The target is a DUF5615 domain-containing protein from Kosakonia, or possibly one domain of it.

Target sequence: MTSNKRWLSFILAEEGTFDALLCKFERAFQQPLICRDDKGRYIARAVCQDFEIQVIDKQDRLSELLCDEHYVLDVIIASDDHFNEAFEARIKALLSDHAIQWTRRRWAPHSLS

Starting antibody Fv, numbered sequentially along each chain: VH: EVQLEQSGAELMKPGASVKISCKATGYDFGFLEMEWIKQRPGHSLEWIGEINLYFGSGYYNEKVKGKVTFTADASSNTAYMQLSSLTSEDSAVYYCARGDWILLYWGQGTTLTVSS VL: DIELTQSPATLSVTPGDSVSLSCRASQSGNIILHWYQQKSHESPRLLIKYNSKLESGIPSRFSGSGSGTDFTLSINSVETEDFGVYFCQQSLQDPLTFGGGTKLDIK

Modelled complex:
Amino acid sequence: MTSNKRWLSFILAEEGTFDALLCKFERAFQQPLICRDDKGRYIARAVCQDFEIQVIDKQDRLSELLCDEHYVLDVIIASDDHFNEAFEARIKALLSDHAIQWTRRRWAPHSLS
Amino acid sequence: EVQLEQSGAELMKPGASVKISCKATGYDFGFLEMEWIKQRPGHSLEWIGEINLYFGSGYYNEKVKGKVTFTADASSNTAYMQLSSLTSEDSAVYYCARGDWILLYWGQGTTLTVSS
Amino acid sequence: DIELTQSPATLSVTPGDSVSLSCRASQSGNIILHWYQQKSHESPRLLIKYNSKLESGIPSRFSGSGSGTDFTLSINSVETEDFGVYFCQQSLQDPLTFGGGTKLDIK
């Protein structure tokens, strides 16, 4: 059975260090974030009760050019239970309650079938 | 590759309403949202807002509050933008656009002319 | 809203000239800026994404640079196919906003 994952992604407007941002996310989601090096970019992941998150560092350490991308939050859902506007509103409220600034959000494309 | 095909040019009278369509074809590799952009002659591009093609929910630039309504038909992968109470200020080319955080794919544009 | 001010409004050049187009943002920070080309009667075309990254299929004579509030699109050795209007656009926050455009004309 192929897992259909959907993403709710946010461009973050946080200017601090990646570590400082992860502390905000650990408080907000009440889960530890486990950081891994993904081909020269740090990605921190947490498994929440019924979804996962990943926080993506703006620094691409394999690039020798200016890296001025923003931090990104991906909220990863494994089923359509959270593929709705109520869940999006819940995530937005959680970010706001913990002073995590974001500028744009988007849902990932439809799963392939 | 992704292609966005918009409905044809419209000539309308003031006070009428019009609905512009944008059909996406090709393979889907971006976000589920479709952006709408307005360009009046001699003016810059103006972001109208976006619609989620799956939910059918829209997010609007505050400047178009009450003027524009987005809808979608997920089964045909088509987005719609309705403009109401048309005035000469609504005369413009309207684009749909899509991409991964950027406006990579653009429709061909739909020219709307509002004249008495 | 983030306002983008482009200058000059019109730039007249001879093919072979090198030019720079300016885009200034109303606020500083980590602006996410893109550049588009629009030829007469055509849809905009993405040239430069994320401040300085060249989009696939765009000639290498185009480049983007800048930081803070000041951004530049450069065209080395303008070709006749390059005439048109150039827009900068920010996608840092909603509403998405565009600069007023710079028209690149043949002298």

All structures and binding effects described here come from computation, not from experiment.

Is heavy-chain F31R predicted to weaken or strengthen the grip on the target? Weaken it. In CDR-H1, Phe31 lies against the target's Arg106, Trp107 and Ala108, whereas the arginine variant cannot be placed reliably. Trading a ring for a positive charge near Arg106 is a plausible cause.

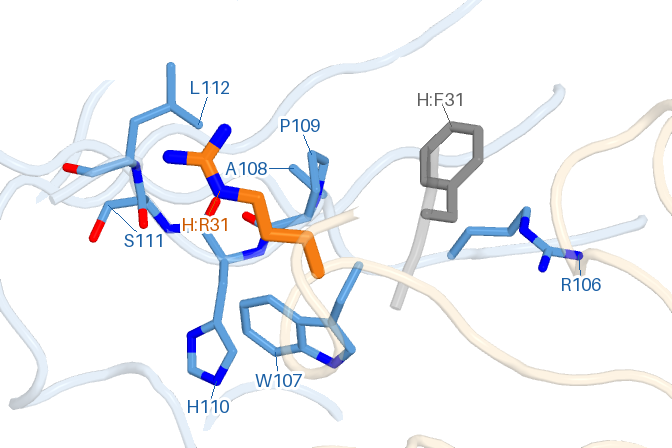
Heavy-chain F31R, overlaid on the parent's pose near target Arg106, Trp107 and Ala108, with the old side chain gray, the new one orange and target residues blue. Throughout, dashed lines are the polar contacts of just the one model drawn; the description keeps to bonds found in a majority of the models.

Relative to the parent, would heavy-chain F55H be expected to raise or lower binding? Lower it, most likely. Phe55 of CDR-H2 rests on the target's Phe83, Asn84, Glu85 and Trp107. Histidine gives no dependable pose, perhaps because its smaller, more polar ring suits this partly aromatic patch poorly.

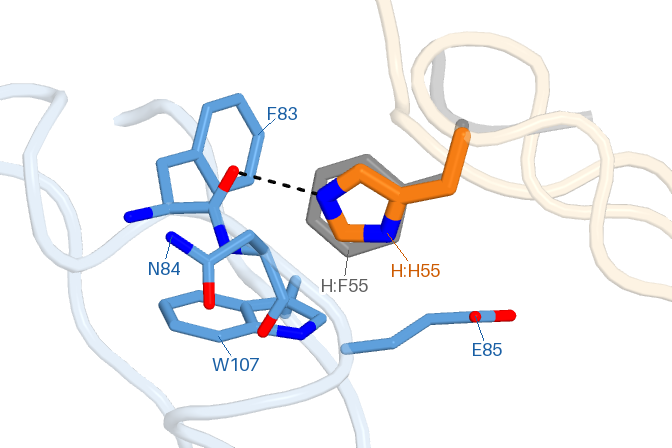
Heavy-chain F55H beside target Phe83, Asn84, Glu85 and Trp107.

What happens to binding in the light-chain L92N variant? It likely goes down. Leu92 of CDR-L3 leans on the target's His70, and its backbone hydrogen-bonds to target Thr103. With asparagine the pose becomes uncertain, suggesting that the nonpolar contact matters.

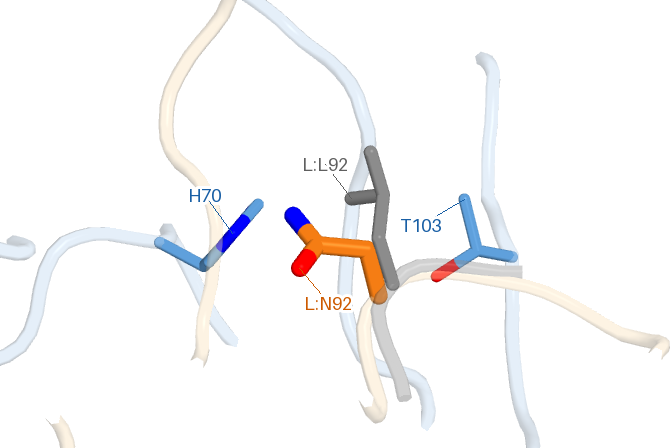
Light-chain L92N beside target His70 and Thr103.

Does heavy-chain N52I+Y54H weaken or strengthen the predicted grip? It strengthens it greatly, and this variant becomes the parent. In CDR-H2, Asn52 only grazes the target's Trp107, while Ile52 nestles against both Trp107 and Phe83. His54 keeps the tyrosine's contact with Phe83 but loses target His110. Elsewhere, heavy-chain Asp100 gains a salt bridge to target Arg106, and heavy-chain Leu32 loses its backbone hydrogen bond to Trp107. Better nonpolar packing may help, but neither substitution is tested alone.

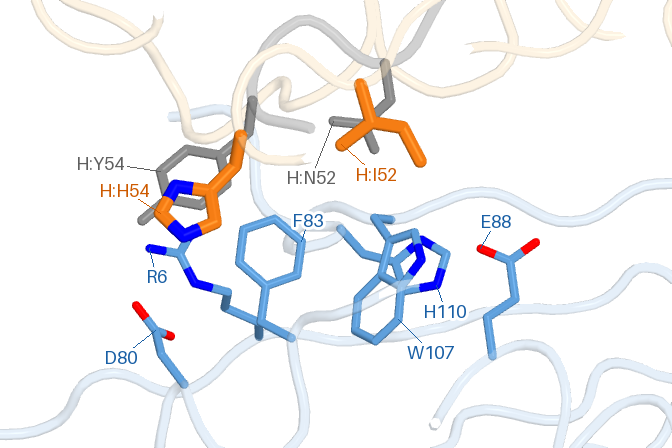
Heavy-chain N52I+Y54H beside target Phe83, Trp107 and His110.

Would heavy-chain F55H be expected to raise or lower binding in this new parent? Lower it, and sharply. Phe55 still covers the target's Phe83, Asn84, Glu85 and Trp107, and histidine again leaves the pose unresolved. The changes nearby evidently do not make the phenylalanine dispensable.

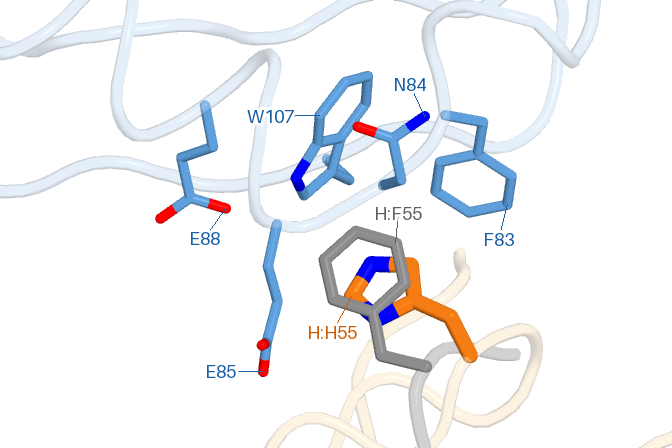
Heavy-chain F55H among target Phe83, Asn84, Glu85, Glu88 and Trp107.

What happens to binding with light-chain L96F? It likely falls a long way. Leu96 of CDR-L3 sits against the target's Arg104, and the variant has no trustworthy pose. Aromatic rings can stack well on arginine, but there may be too little room here.

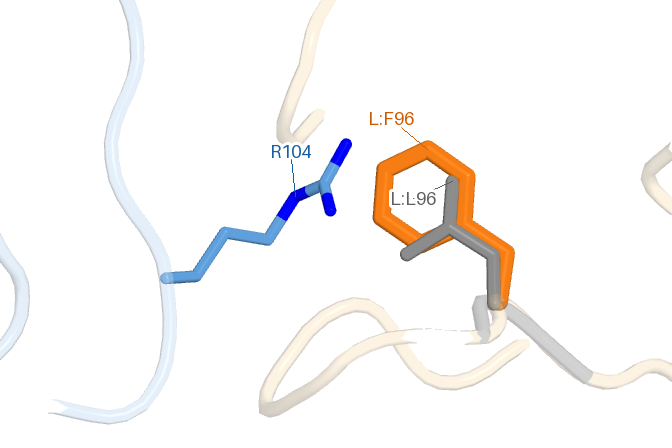
Light-chain L96F beside target Arg104.

Does heavy-chain F55Y loosen or tighten the modelled grip? It loosens it. Tyrosine still touches the target's Phe83, Asn84 and Glu85 and adds hydrogen bonds to Glu88 and Trp107, but no longer packs against Trp107. The new bonds may not repay the lost packing and the cost of taking a hydroxyl out of water.

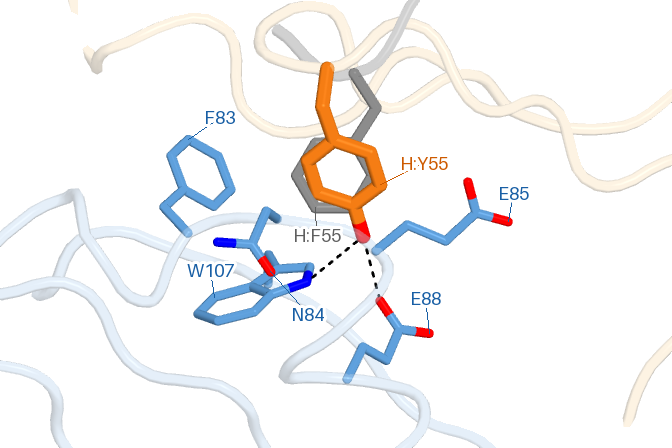
Heavy-chain F55Y beside target Phe83, Glu85, Glu88 and Trp107.

Should heavy-chain L32N raise or lower binding relative to the parent? Raise it, most likely, and the substitution is carried forward. Leu32 of CDR-H1 contacts the target's Phe83, Trp107 and Ala108. Asparagine stays against both rings and adds hydrogen bonds to target Arg6 and the backbone of Trp107 and Ala108, so a small amide seems to satisfy polar groups that leucine cannot. Meanwhile, heavy-chain Tyr59 gains a hydrogen bond to target Lys92, and heavy-chain Ile52 loses its packing against the rings.

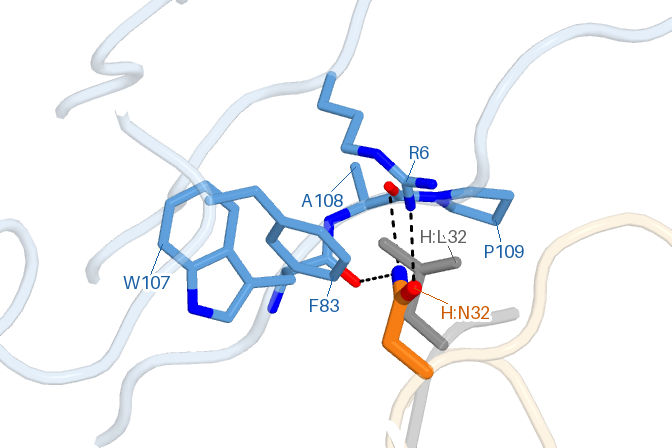
Heavy-chain L32N beside target Arg6, Phe83, Trp107 and Ala108.

What becomes of binding with light-chain Q93I? It likely stays put, and the parent keeps its glutamine. Either side chain at this CDR-L3 position touches the target's Thr103, so the contact appears indifferent to polarity.

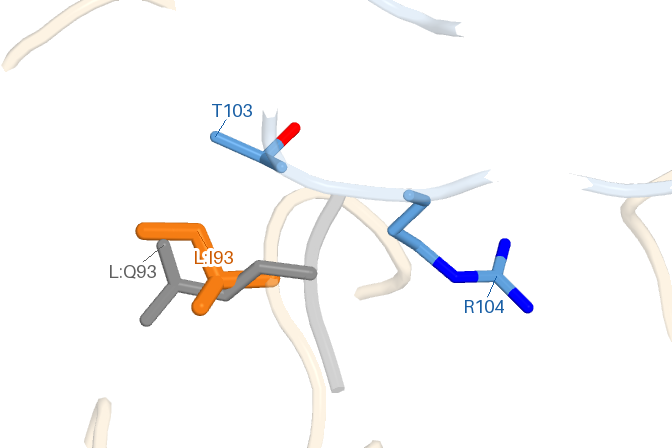
Light-chain Q93I beside target Thr103 and Arg104.

Is heavy-chain W101Y+light-chain L92Q predicted to weaken or strengthen the grip? Weaken it severely. Trp101 of CDR-H3 spans the target's Ile11, Arg104, Arg105 and Arg106, while the smaller tyrosine reaches only Arg104 and Arg106. Gln92 swaps packing against target His70 for a hydrogen bond, keeping the backbone bond to Thr103. Heavy-chain Tyr59 and Gly99 also lose hydrogen bonds to target Lys92 and Arg106, respectively. Reduced packing at either site could be responsible.

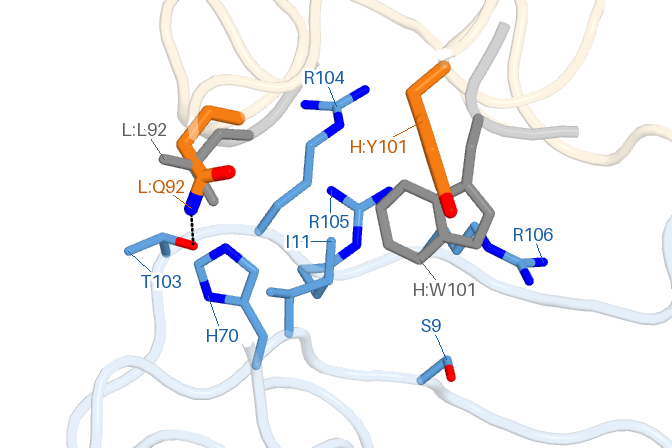
Heavy-chain W101Y+light-chain L92Q near target Ile11, His70 and Arg104 to Arg106.

Would heavy-chain Y59R be expected to raise or lower binding? Lower it considerably. Tyr59 of CDR-H2 hydrogen-bonds to the target's Glu88 and Lys92 and lies along Arg105. Arginine gives these up and brings its charge close to target Arg104 and Arg105, where repulsion is likely. Heavy-chain Asn32 also loses contacts with target Arg6, Phe83 and Trp107, although heavy-chain Phe31 picks up Arg6 and Phe83.

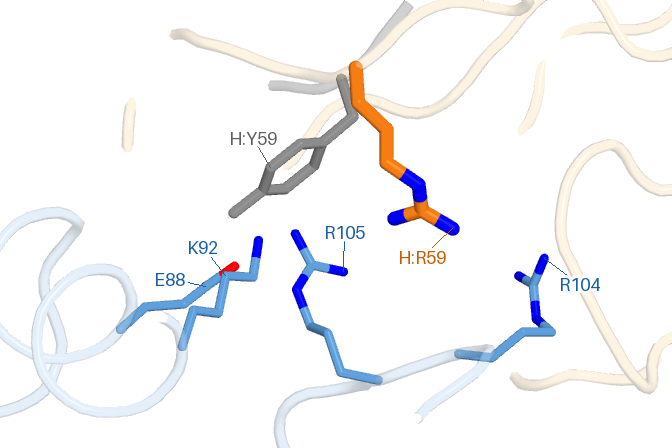
Heavy-chain Y59R beside target Glu88, Lys92, Arg104 and Arg105.

What happens to binding in the heavy-chain G30L variant? It likely drops steeply. Gly30 of CDR-H1 skims the target's Pro109, His110 and Leu112, whereas leucine just brushes Phe83. Contacts shift along the loop, and despite gains elsewhere, heavy-chain Asn32 loses its hydrogen bonds to target Arg6 and Trp107. The loop may need glycine's small size or backbone freedom.

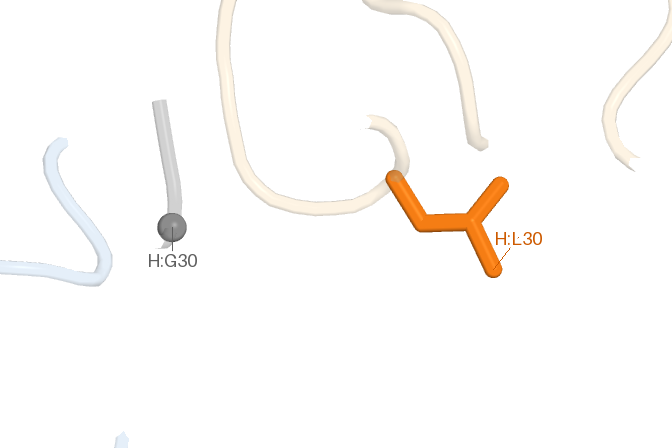
Heavy-chain G30L, with the parent overlaid on the variant's pose and no target residue near enough to draw.

Does heavy-chain E33M weaken or strengthen the computed grip? It weakens it. Glu33 of CDR-H1 forms salt bridges with the target's Arg105 and Arg106 and hydrogen-bonds to the Trp107 backbone. Methionine retains only the packing against Arg106. New nonpolar contacts from heavy-chain Ile52 and Trp101 apparently cannot make up for the missing carboxylate.

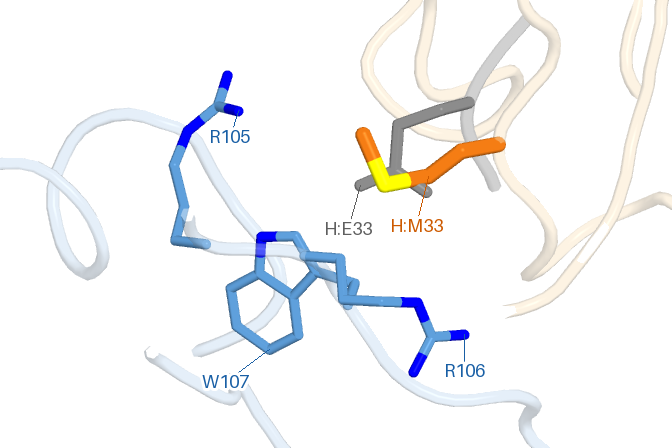
Heavy-chain E33M beside target Arg105, Arg106 and Trp107.

Relative to the parent, should heavy-chain F55M raise or lower binding? Lower it, most likely. Methionine touches the same target residues as phenylalanine, Phe83, Asn84, Glu85 and Trp107, so its own contacts do not explain the result. Elsewhere, the losses include heavy-chain Glu33's salt bridge to target Arg106. Taken with histidine and tyrosine, this suggests a preference for a rigid, wholly nonpolar ring.

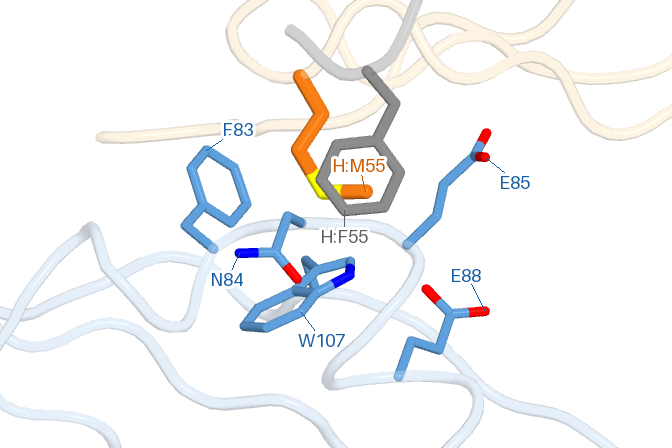
Heavy-chain F55M beside target Phe83, Asn84, Glu85 and Trp107.

What happens to binding with heavy-chain E33R? It likely goes far down. The glutamate that pairs with the target's Arg105 and Arg106 becomes a positive residue, and no credible pose emerges. Reversing the charge costs more than removing it, as repulsion would suggest.

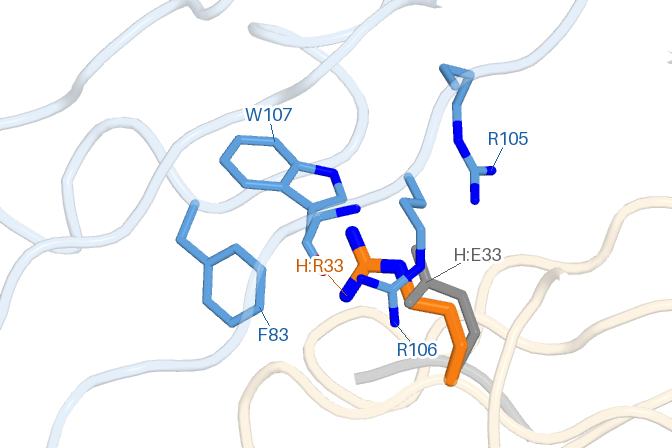
Heavy-chain E33R, overlaid on the parent's pose near target Arg105, Arg106 and Trp107.

Is heavy-chain G30R+light-chain N30D predicted to loosen or tighten the grip? Loosen it greatly. In the parent, heavy-chain Gly30 passes close to the target's Pro109, His110 and Leu112, while Asn30 of CDR-L1 touches and hydrogen-bonds to target Glu69 and His70. The variant cannot be positioned with confidence. Arginine may distort CDR-H1, as leucine seems to, and aspartate may repel Glu69, but this round cannot separate the two.

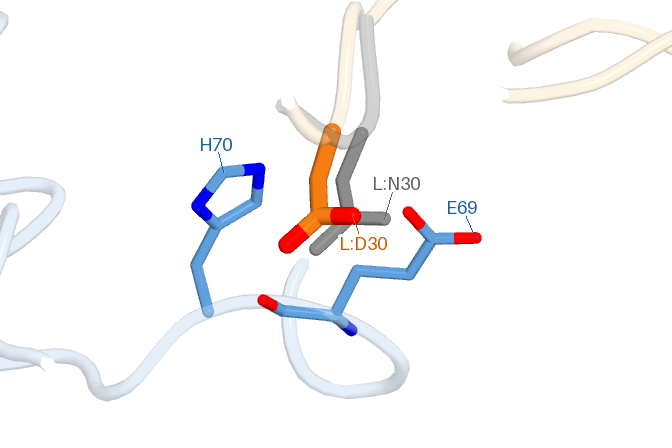
Light-chain N30D beside target Glu69 and His70.

Would heavy-chain E50L be expected to raise or lower binding? Raise it substantially, and the substitution is kept. Glu50 of CDR-H2 forms salt bridges with the target's Arg104 and Arg105, while leucine hardly reaches Arg105. Heavy-chain Trp101 gains a backbone hydrogen bond to Arg104, and heavy-chain Ile52 returns to target Trp107, but several other polar contacts go, including heavy-chain Glu33's bridge to target Arg106. The contacts alone do not explain the gain. Possibly, burying Glu50 near other acidic residues costs more than its salt bridges return.

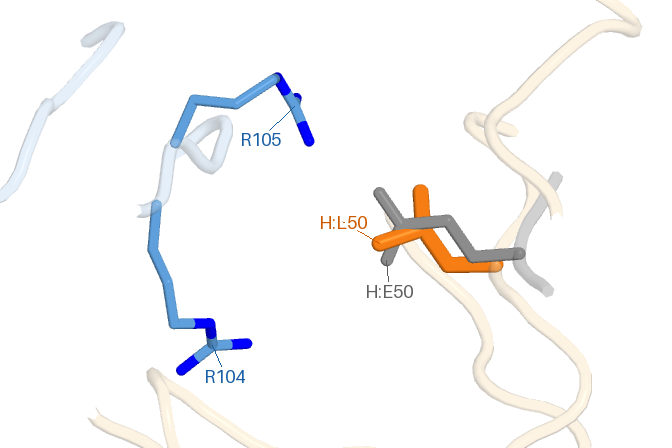
Heavy-chain E50L beside target Arg104 and Arg105.

The best design overall carries heavy-chain L32N+E50L+N52I+Y54H and an unchanged light chain. Its interface is modelled with confidence, and it is predicted to bind far better than the starting antibody.

Final sequence: VH: EVQLEQSGAELMKPGASVKISCKATGYDFGFNEMEWIKQRPGHSLEWIGLIILHFGSGYYNEKVKGKVTFTADASSNTAYMQLSSLTSEDSAVYYCARGDWILLYWGQGTTLTVSS VL: DIELTQSPATLSVTPGDSVSLSCRASQSGNIILHWYQQKSHESPRLLIKYNSKLESGIPSRFSGSGSGTDFTLSINSVETEDFGVYFCQQSLQDPLTFGGGTKLDIK

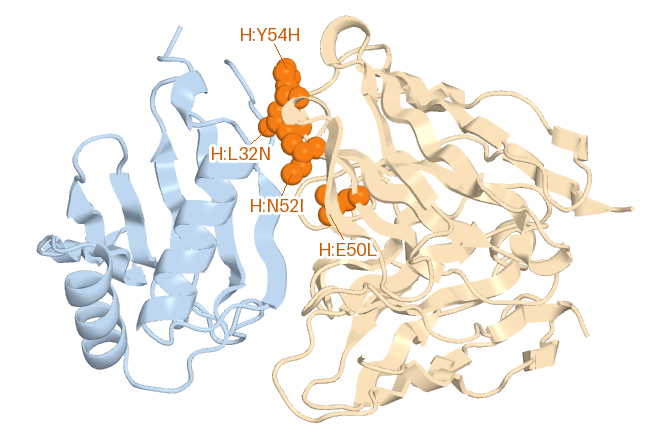
The whole final complex, with the target pale blue, the binder pale orange and side chains that differ from the start as orange spheres.

Against this target, the predictions favor a binder that covers the strand from Thr103 to Trp107 and the neighboring Phe83. The target's Arg104, Arg105 and Arg106 call for well-placed acids, supplied by light-chain Asp94 and heavy-chain Glu33 and Asp100, with heavy-chain Trp101 lying across the arginines. Not every salt bridge pays, since leucine is preferred to glutamate at heavy-chain position 50.

Around the target's Phe83 and Trp107, the favored heavy-chain residues are phenylalanine at 55, a small hydrogen-bonding amide at 32, and Ile52 and His54 as a pair. Heavy-chain Tyr59 suits the target's Glu88 and Lys92, and leucines at light-chain 92 and 96 suit its His70 and Arg104, while light-chain 93 accepts glutamine or isoleucine.

The predictions disfavor positive charges at heavy-chain 31, 33 and 59, bulk in place of heavy-chain Gly30 or light-chain Leu96, and polar replacements for heavy-chain Phe55 or light-chain Leu92.